Q: How does a binder grip a mostly helical surface where greasy side chains and a tyrosine lie beside acidic residues? The target is a RelA/SpoT family protein from Candidatus Accumulibacter, possibly one domain of it.

Target: MLAPYGVQAQIIGYLHDVVEDTVVSKDDVHARFGPFIGECVGLLTDAPAATRAERKARTHARLASVRSGPAELALVVKAADRLANVRSCVADCRQVLWHTYRCEHPAFRDAVYRAGLCDPLWCELDSLLAPADIPATHV

Starting minibinder: MSAKKRRKLRRNEKRKKAYEDEHEEYREYLKKSGKSKAEREEPLRELRDAMEWSLEVRYAAIN

Structure prediction before any mutation:
Amino acid sequence: MLAPYGVQAQIIGYLHDVVEDTVVSKDDVHARFGPFIGECVGLLTDAPAATRAERKARTHARLASVRSGPAELALVVKAADRLANVRSCVADCRQVLWHTYRCEHPAFRDAVYRAGLCDPLWCELDSLLAPADIPATHV
Amino acid sequence: MSAKKRRKLRRNEKRKKAYEDEHEEYREYLKKSGKSKAEREEPLRELRDAMEWSLEVRYAAIN
């Protein structure tokens, strides 16, 4: 999925949630992979919050502040991560989770989407979360 | 081993499988893009090193 966007995008993808899931700090990432990858992982690391909705709102606000430039690679990785999760969700028929992603999609897109940056990822993501009834084959 | 640790282990095994699949996809992408074996060597090594470190720290986080 991230192969067209280069090796750094894929490395950031491997690391995007490592600070949240392990004892690894943002400083550890910076020291091992350098300031650019460290910055991108930092942009992708959720701030603590009491609820999922608040946590996502804080992350969306931070990502929305990313201006045109190299740090947009973090936005590519974020879109790819959501697409991977949505693909898995659809493949496993996880309807409750799918509805969660669909409800989140407008705010997520407003924060993360940049025209021309990774349009193929967004084309698929928009299609998988389109406002449509549950497929008729499940009825 | 506790049920909590077993779930974390299964998640890491799934992640490992996904990382290996993604690495292979990138190797094929570079070949299709016309990169020579020498041109592919460094980006693939760099990617492998990051993948292995990510897995190592995630497995170490299972207590």

A: It starts with two helices. Binder Y26 and L47 cover target V7 and Q10, binder Y19 and M51 meet target Y14, and binder R58 pairs with target D17 and D21. Every structure and outcome here is a prediction, with no experimental measurement behind it.

Q: Binder Y26 touches target A3, V7 and Q10, Y29 touches target A3 and P4, and P43 grazes target V7. Suppose Y26I, Y29I and P43V were present. Would it be a poorer binder?

A: No, it is predicted to be about as good, so the start remains the working design. I26 keeps only target Q10 and I29 only A3, while V43 settles against V7, possibly offsetting those losses.

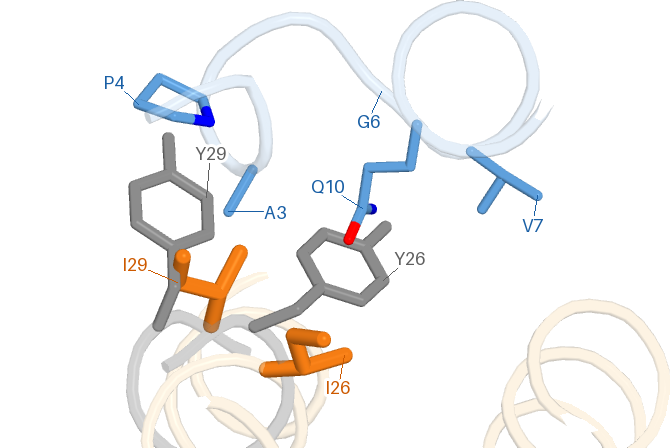
Y26I and Y29I near target A3, P4, V7 and Q10, with old side chains gray, new ones orange and target residues blue. Only one of the repeated predictions is pictured each time, with dashes for its possible hydrogen bonds; the text follows the consensus of the predictions, so the two can differ.

Q: Quick check on P43E alone, replacing that proline at the edge of target V7: gain, loss, or wash?

A: A predicted gain, and it is carried forward. E43 rests against target V7, probably through the methylene groups of its longer side chain.

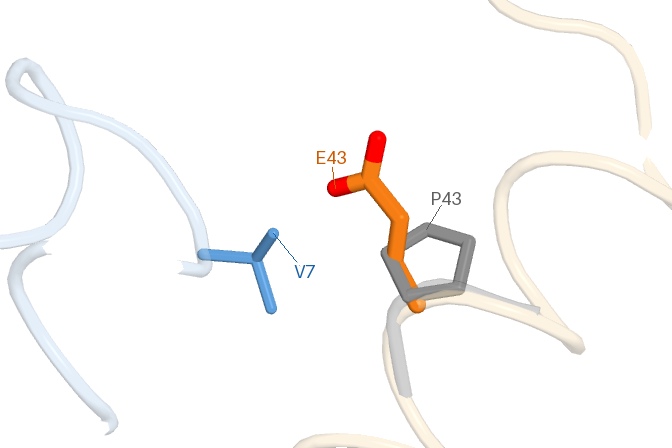
P43E beside target V7.

Q: Binder E25 brushes target M1, L47 covers target V7, Q10 and Y14, and V57 meets target V24. Do E25L, L47W and V57Y strengthen the hold?

A: No, predicted binding gets far weaker. L25 has no lasting contact. Both aromatics keep the old partners, but binder Y19 and S54 lose their hydrogen bonds to the target Y14 backbone, suggesting that added bulk disturbs the fit.

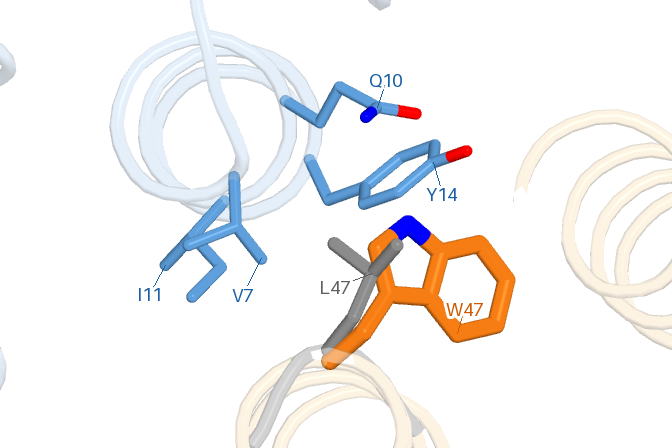
L47W with target V7, Q10, I11 and Y14.

Q: Binder H23 only grazes target Y14. Does H23F reduce affinity?

A: No, it raises predicted affinity and joins the working design. F23 still hardly reaches the target, so the benefit may be indirect. The binder Y19 backbone now bonds to target Y14, binder Y26 bonds to the target V7 backbone, and binder L47 shifts from target V7 to I11.

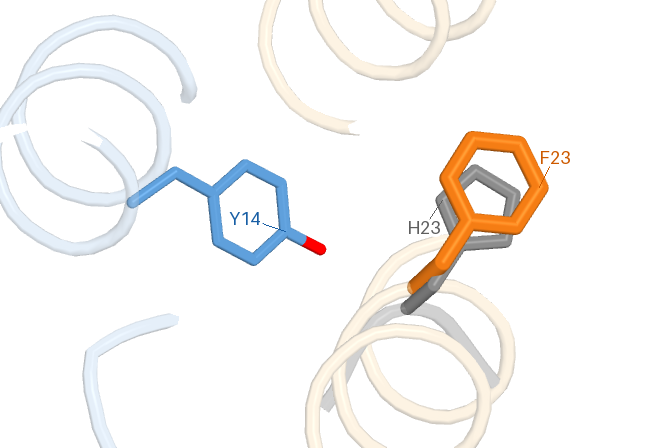
H23F beside target Y14.

Q: Binder S54 sits against target Y14 and hydrogen-bonds to its backbone. How does S54W alter recognition?

A: Modelled recognition worsens greatly. W54 keeps those contacts, but binder R58 and the Y19 backbone lose hydrogen bonds to target Y14, and binder D49 loses its salt bridge to target R32. An indole probably crowds this spot.

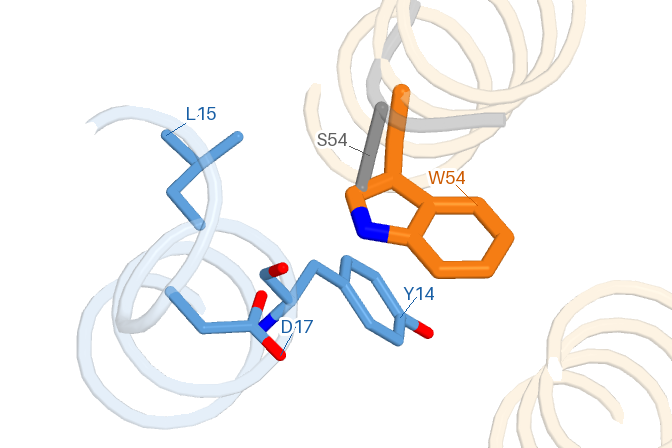
S54W with target Y14, L15 and D17.

Q: Binder F23 skims target Y14, and E43 leans on target V7. With F23L and E43N, would this be a poorer binder?

A: Yes, a far poorer one is predicted. L23 still skims target Y14, N43 scarcely reaches V7, and the hydrogen bonds that arrived with F23 disappear. A shorter side chain at 43, the missing ring at 23, or both could be responsible.

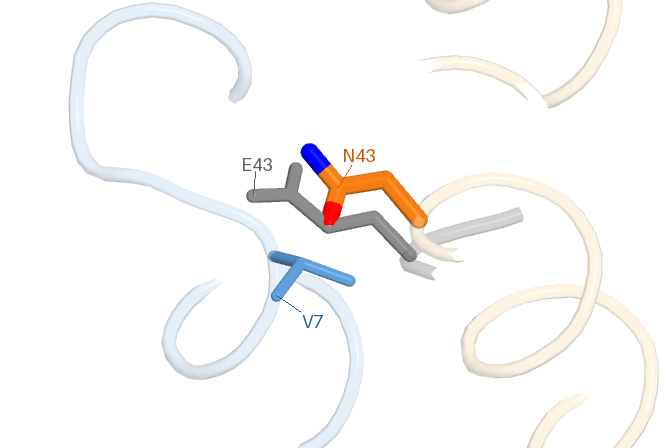
E43N beside target V7.

Q: Binder Y19 lies against target Y14 and bonds to its backbone, while D49 pairs with target R32. Y19L with D49Q: gain, loss, or wash?

A: A predicted loss. L19 still touches target Y14 but cannot make the hydroxyl's bond, Q49 lets go of the target, and binder R15 loses its salt bridge to target D21. The cost cannot be assigned to either mutation alone.

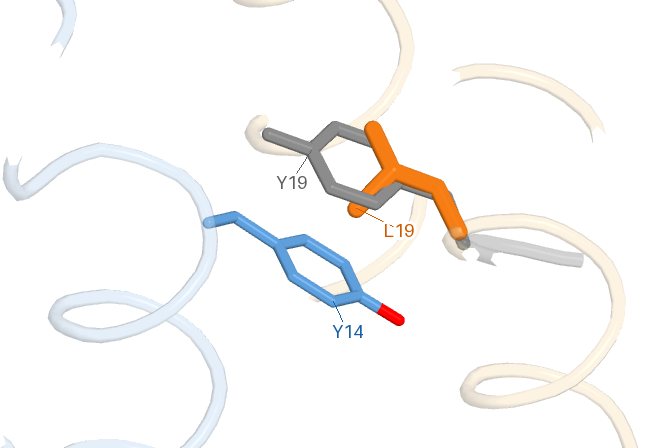
Y19L beside target Y14.

Q: Binder A50 touches target I11 and F33. Does A50L, together with Y19F next to target Y14, strengthen the hold?

A: No, predicted binding stays roughly level, and neither is kept. L50 additionally reaches target Y14 and L15, while the Y19 hydroxyl bond and binder D49's salt bridge vanish. Extra packing may compensate, or those polar contacts may matter little.

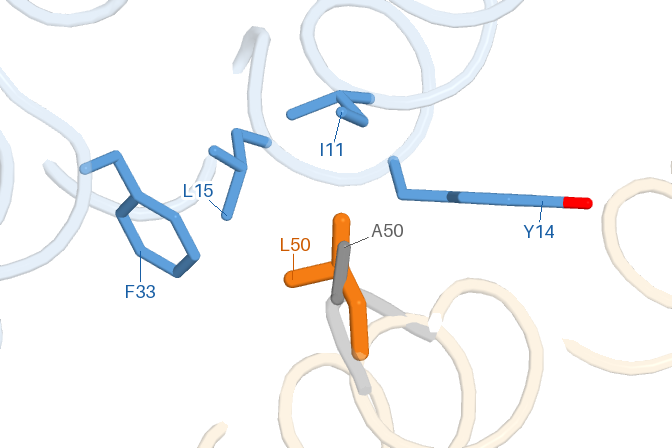
A50L among target I11, Y14, L15 and F33.

Q: Binder R15 pairs with target D21, W53 spans target L15, V24, R32 and F33, and S54 bonds to target Y14. Do R15L, W53E and S54V reduce affinity?

A: Yes, computed affinity falls sharply. E53 forms a salt bridge with target R32 but abandons target L15 and V24. V54 loses the serine's hydrogen bond, and the new leucine cannot pair with an acid. Uncovering the hydrophobic patch plausibly contributes.

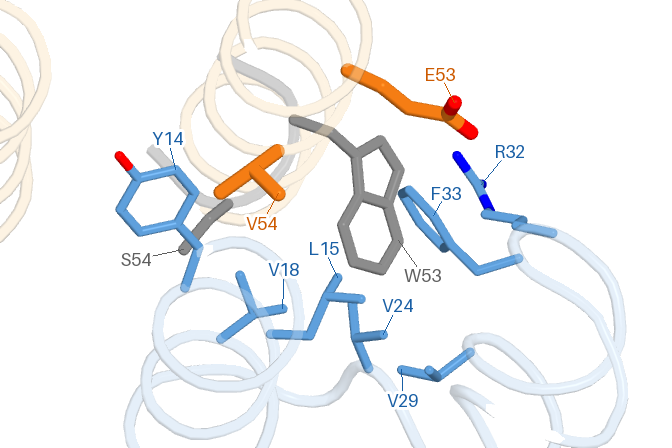
W53E and S54V with target Y14, L15, V24, R32 and F33.

Q: Binder R58 pairs with target D17 and D21, bonds to the Y14 backbone and lies across V18 and T22. How does R58V, with R15L near target D21, alter recognition?

A: It is predicted to worsen greatly. V58 retains only the packing against target V18 and T22, and binder S54 loses target Y14. Removing both positive charges probably leaves the acidic patch poorly matched.

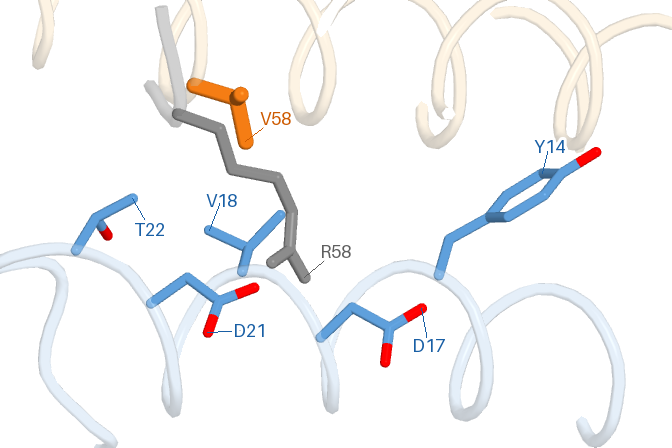
R58V with target Y14, D17, V18, D21 and T22.

Q: Suppose R15Q, Y19F and E25A were present, where the binder pairs with target D21, holds Y14 and brushes M1, respectively. Would binding be poorer?

A: No, it is expected to be about as good, and the working design stands. Q15 loses the salt bridge, A25 makes no stable contact, and F19 stays against target Y14. The charge at 15 and hydroxyl at 19 appear dispensable here.

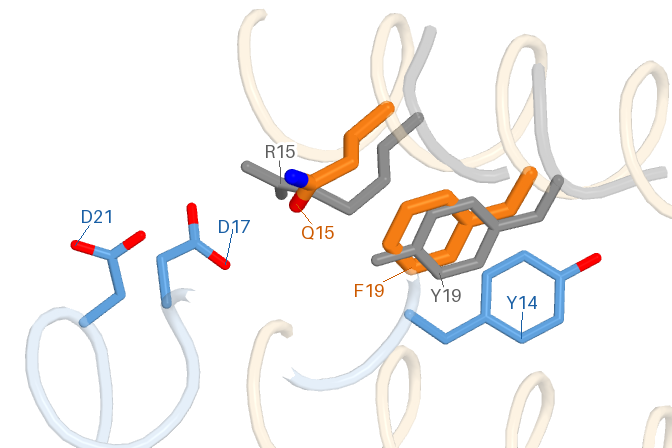
Y19F and R15Q with target Y14, D17 and D21.

Q: Binder Y26 covers target A3, G6, V7 and Q10 and bonds to the V7 backbone, while E46 now just skims target V7 and I11. Y26F with E46Q: gain, loss, or wash?

A: A computed gain, and both are kept. F26 gives up the hydrogen bond and target Q10, while Q46 remains peripheral. A plain ring may suit this nonpolar patch, or removing a nearby charge may help.

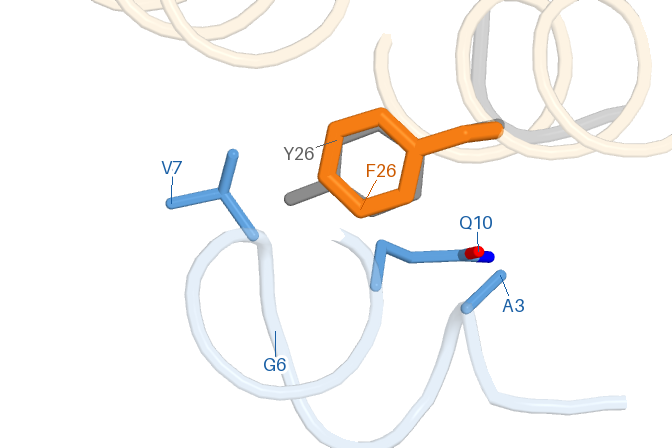
Y26F against target A3, G6, V7 and Q10.

Q: Binder K37 and N63 make no lasting target contact, whereas R58 engages target D17 and D21. Do K37R, R58K and N63Q strengthen the hold?

A: Yes, predicted binding strengthens, and all three enter the working design. K58 keeps the arginine's contacts except target D21, which binder R11 picks up, while binder R15 adds target D17. The charges may be better shared, though no mutation is isolated.

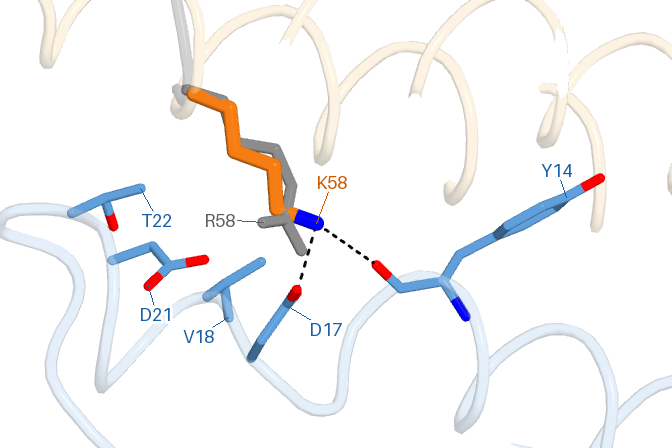
R58K with target Y14, D17, V18, D21 and T22.

Q: Binder L47 nestles among target Q10, I11 and Y14. Does L47F reduce affinity?

A: Yes, predicted affinity drops steeply. F47 loses target I11, and the backbones of binder Y19 and F23 lose their hydrogen bonds to target Y14. As the L47W mutant also suggests, this space seems to fit a branched leucine better than a broad, rigid ring.

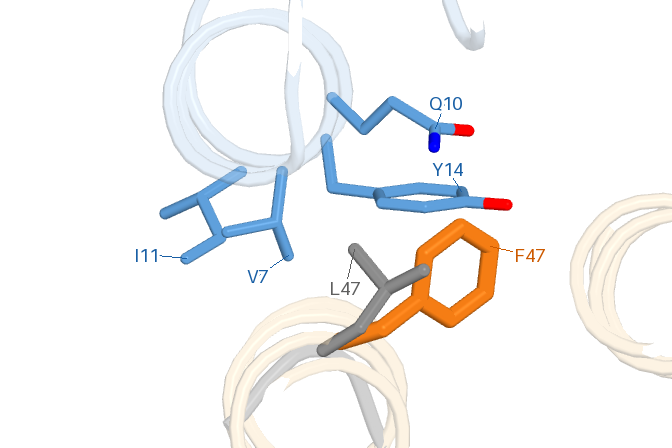
L47F with target V7, Q10, I11 and Y14.

Q: Binder F26 lies over target A3, G6 and V7. How does F26W alter recognition?

A: Modelled recognition worsens. W26 adds packing and a hydrogen bond with target Q10, but binder Y29 loses target P4 and binder L47 loses target I11. The larger ring seems to gain contacts at its neighbours' expense.

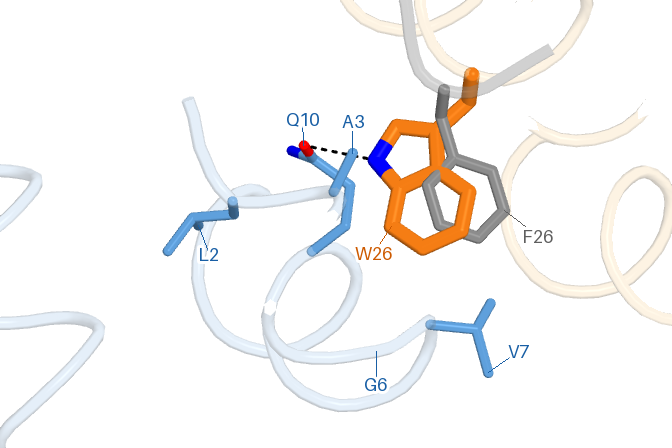
F26W against target A3, G6, V7 and Q10.

Q: Binder Y29 touches target A3 and P4, E43 touches target V7, and A61 touches target T22. Would a mutant with Y29F, E43D and A61L be a poorer binder?

A: Yes, far poorer in the prediction. Each new residue keeps the old partners, so local contacts do not explain it. Elsewhere, binder R11 and R15 lose their salt bridges, although K58 gains target D21.

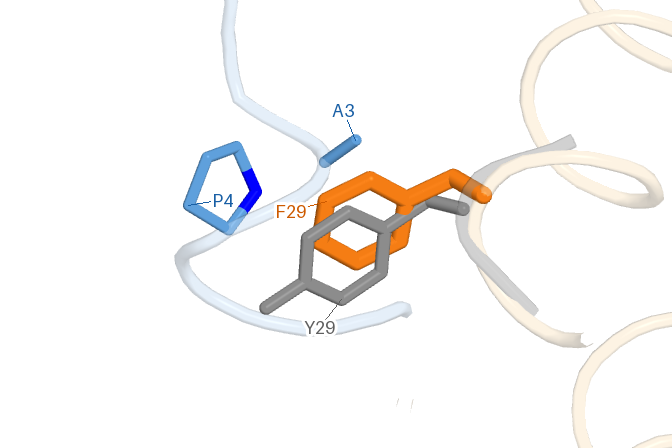
Y29F beside target A3 and P4.

Q: Binder R15 pairs with target D17 and D21, and A61 rests on target T22. Quick check on R15K with A61N: gain, loss, or wash?

A: A predicted loss. K15 keeps its salt bridges and N61 adds a bond to the target D21 backbone, but binder K58 loses target Y14 and V18. A larger residue at 61 may unsettle that lysine.

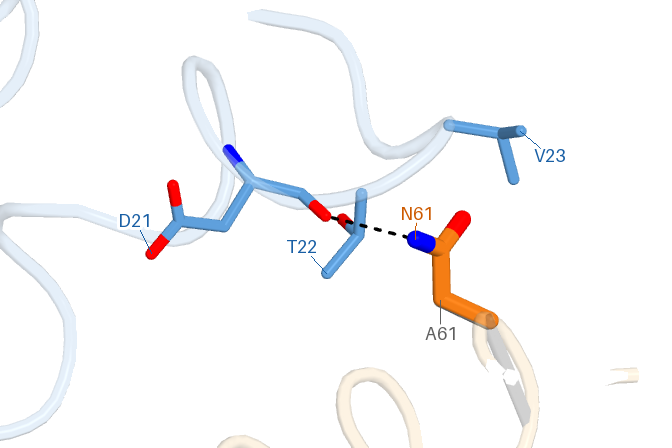
A61N with target D21, T22 and V23.

Q: Binder E43 leans on target V7. Does E43Q strengthen the hold?

A: No, computed binding stays about where it was, so E43 remains. Q43 makes the same contact, suggesting that length matters more than charge. That fits the poor results with shorter asparagine and aspartate, though both come with other mutations.

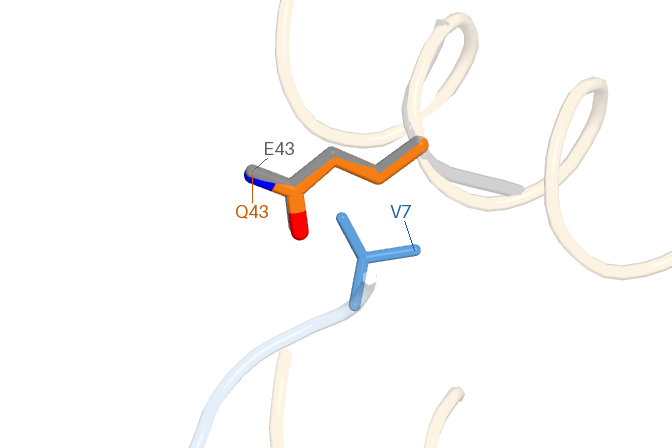
E43Q beside target V7.

Q: The backbone of binder F23 bonds to target Y14, and K58 engages target Y14, D17, V18 and T22. Do F23T and K58E reduce affinity?

A: Yes, a large drop is predicted. T23 loses steady contact, and E58 keeps only its packing against target V18 while placing a negative charge near D21. Repulsion is a likely contributor, alongside the lost ring at 23.

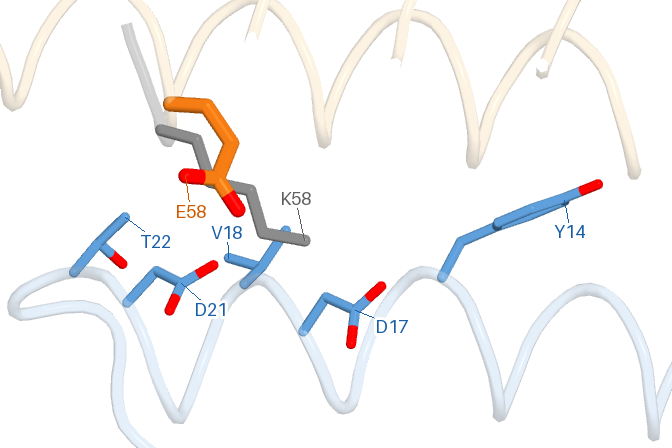
K58E with target Y14, D17, V18, D21 and T22.

Q: Which design comes out best overall?

A: The one carrying H23F, Y26F, K37R, P43E, E46Q, R58K and N63Q. It is predicted to bind far better than the start, with a confidently modelled interface.

Final design: MSAKKRRKLRRNEKRKKAYEDEFEEFREYLKKSGKSRAEREEELRQLRDAMEWSLEVKYAAIQ

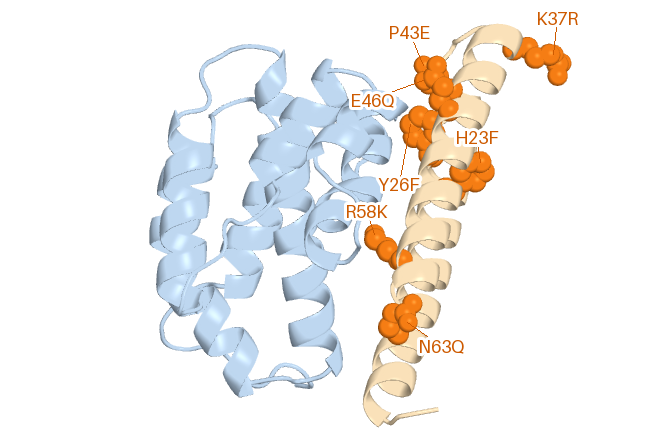
The final complex, with the target pale blue, the binder pale orange and side chains that differ from the start as orange spheres.

Q: What does this target want from a binder?

A: The predictions favor close-fitting nonpolar cover: phenylalanine at binder 26 over target A3, G6 and V7, leucine at 47 against target I11 and Y14, and probably tryptophan at 53 over target L15, V24 and F33. Around target Y14, they favor aromatic rings at binder 19 and 23 and a small serine at 54. Binder 43 does well with the reach of glutamate or glutamine, and 58 with a positive charge facing the target's acidic patch, supported by arginines at 11 and 15.

They disfavor aromatics at binder 47 and tryptophan at 26 or 54. Mutants that remove the positive charge at 58 or enlarge A61 also fare poorly, though each carries other mutations. An added contact is no assurance of better predicted binding, especially when the hydrogen bonds around target Y14 are lost in exchange.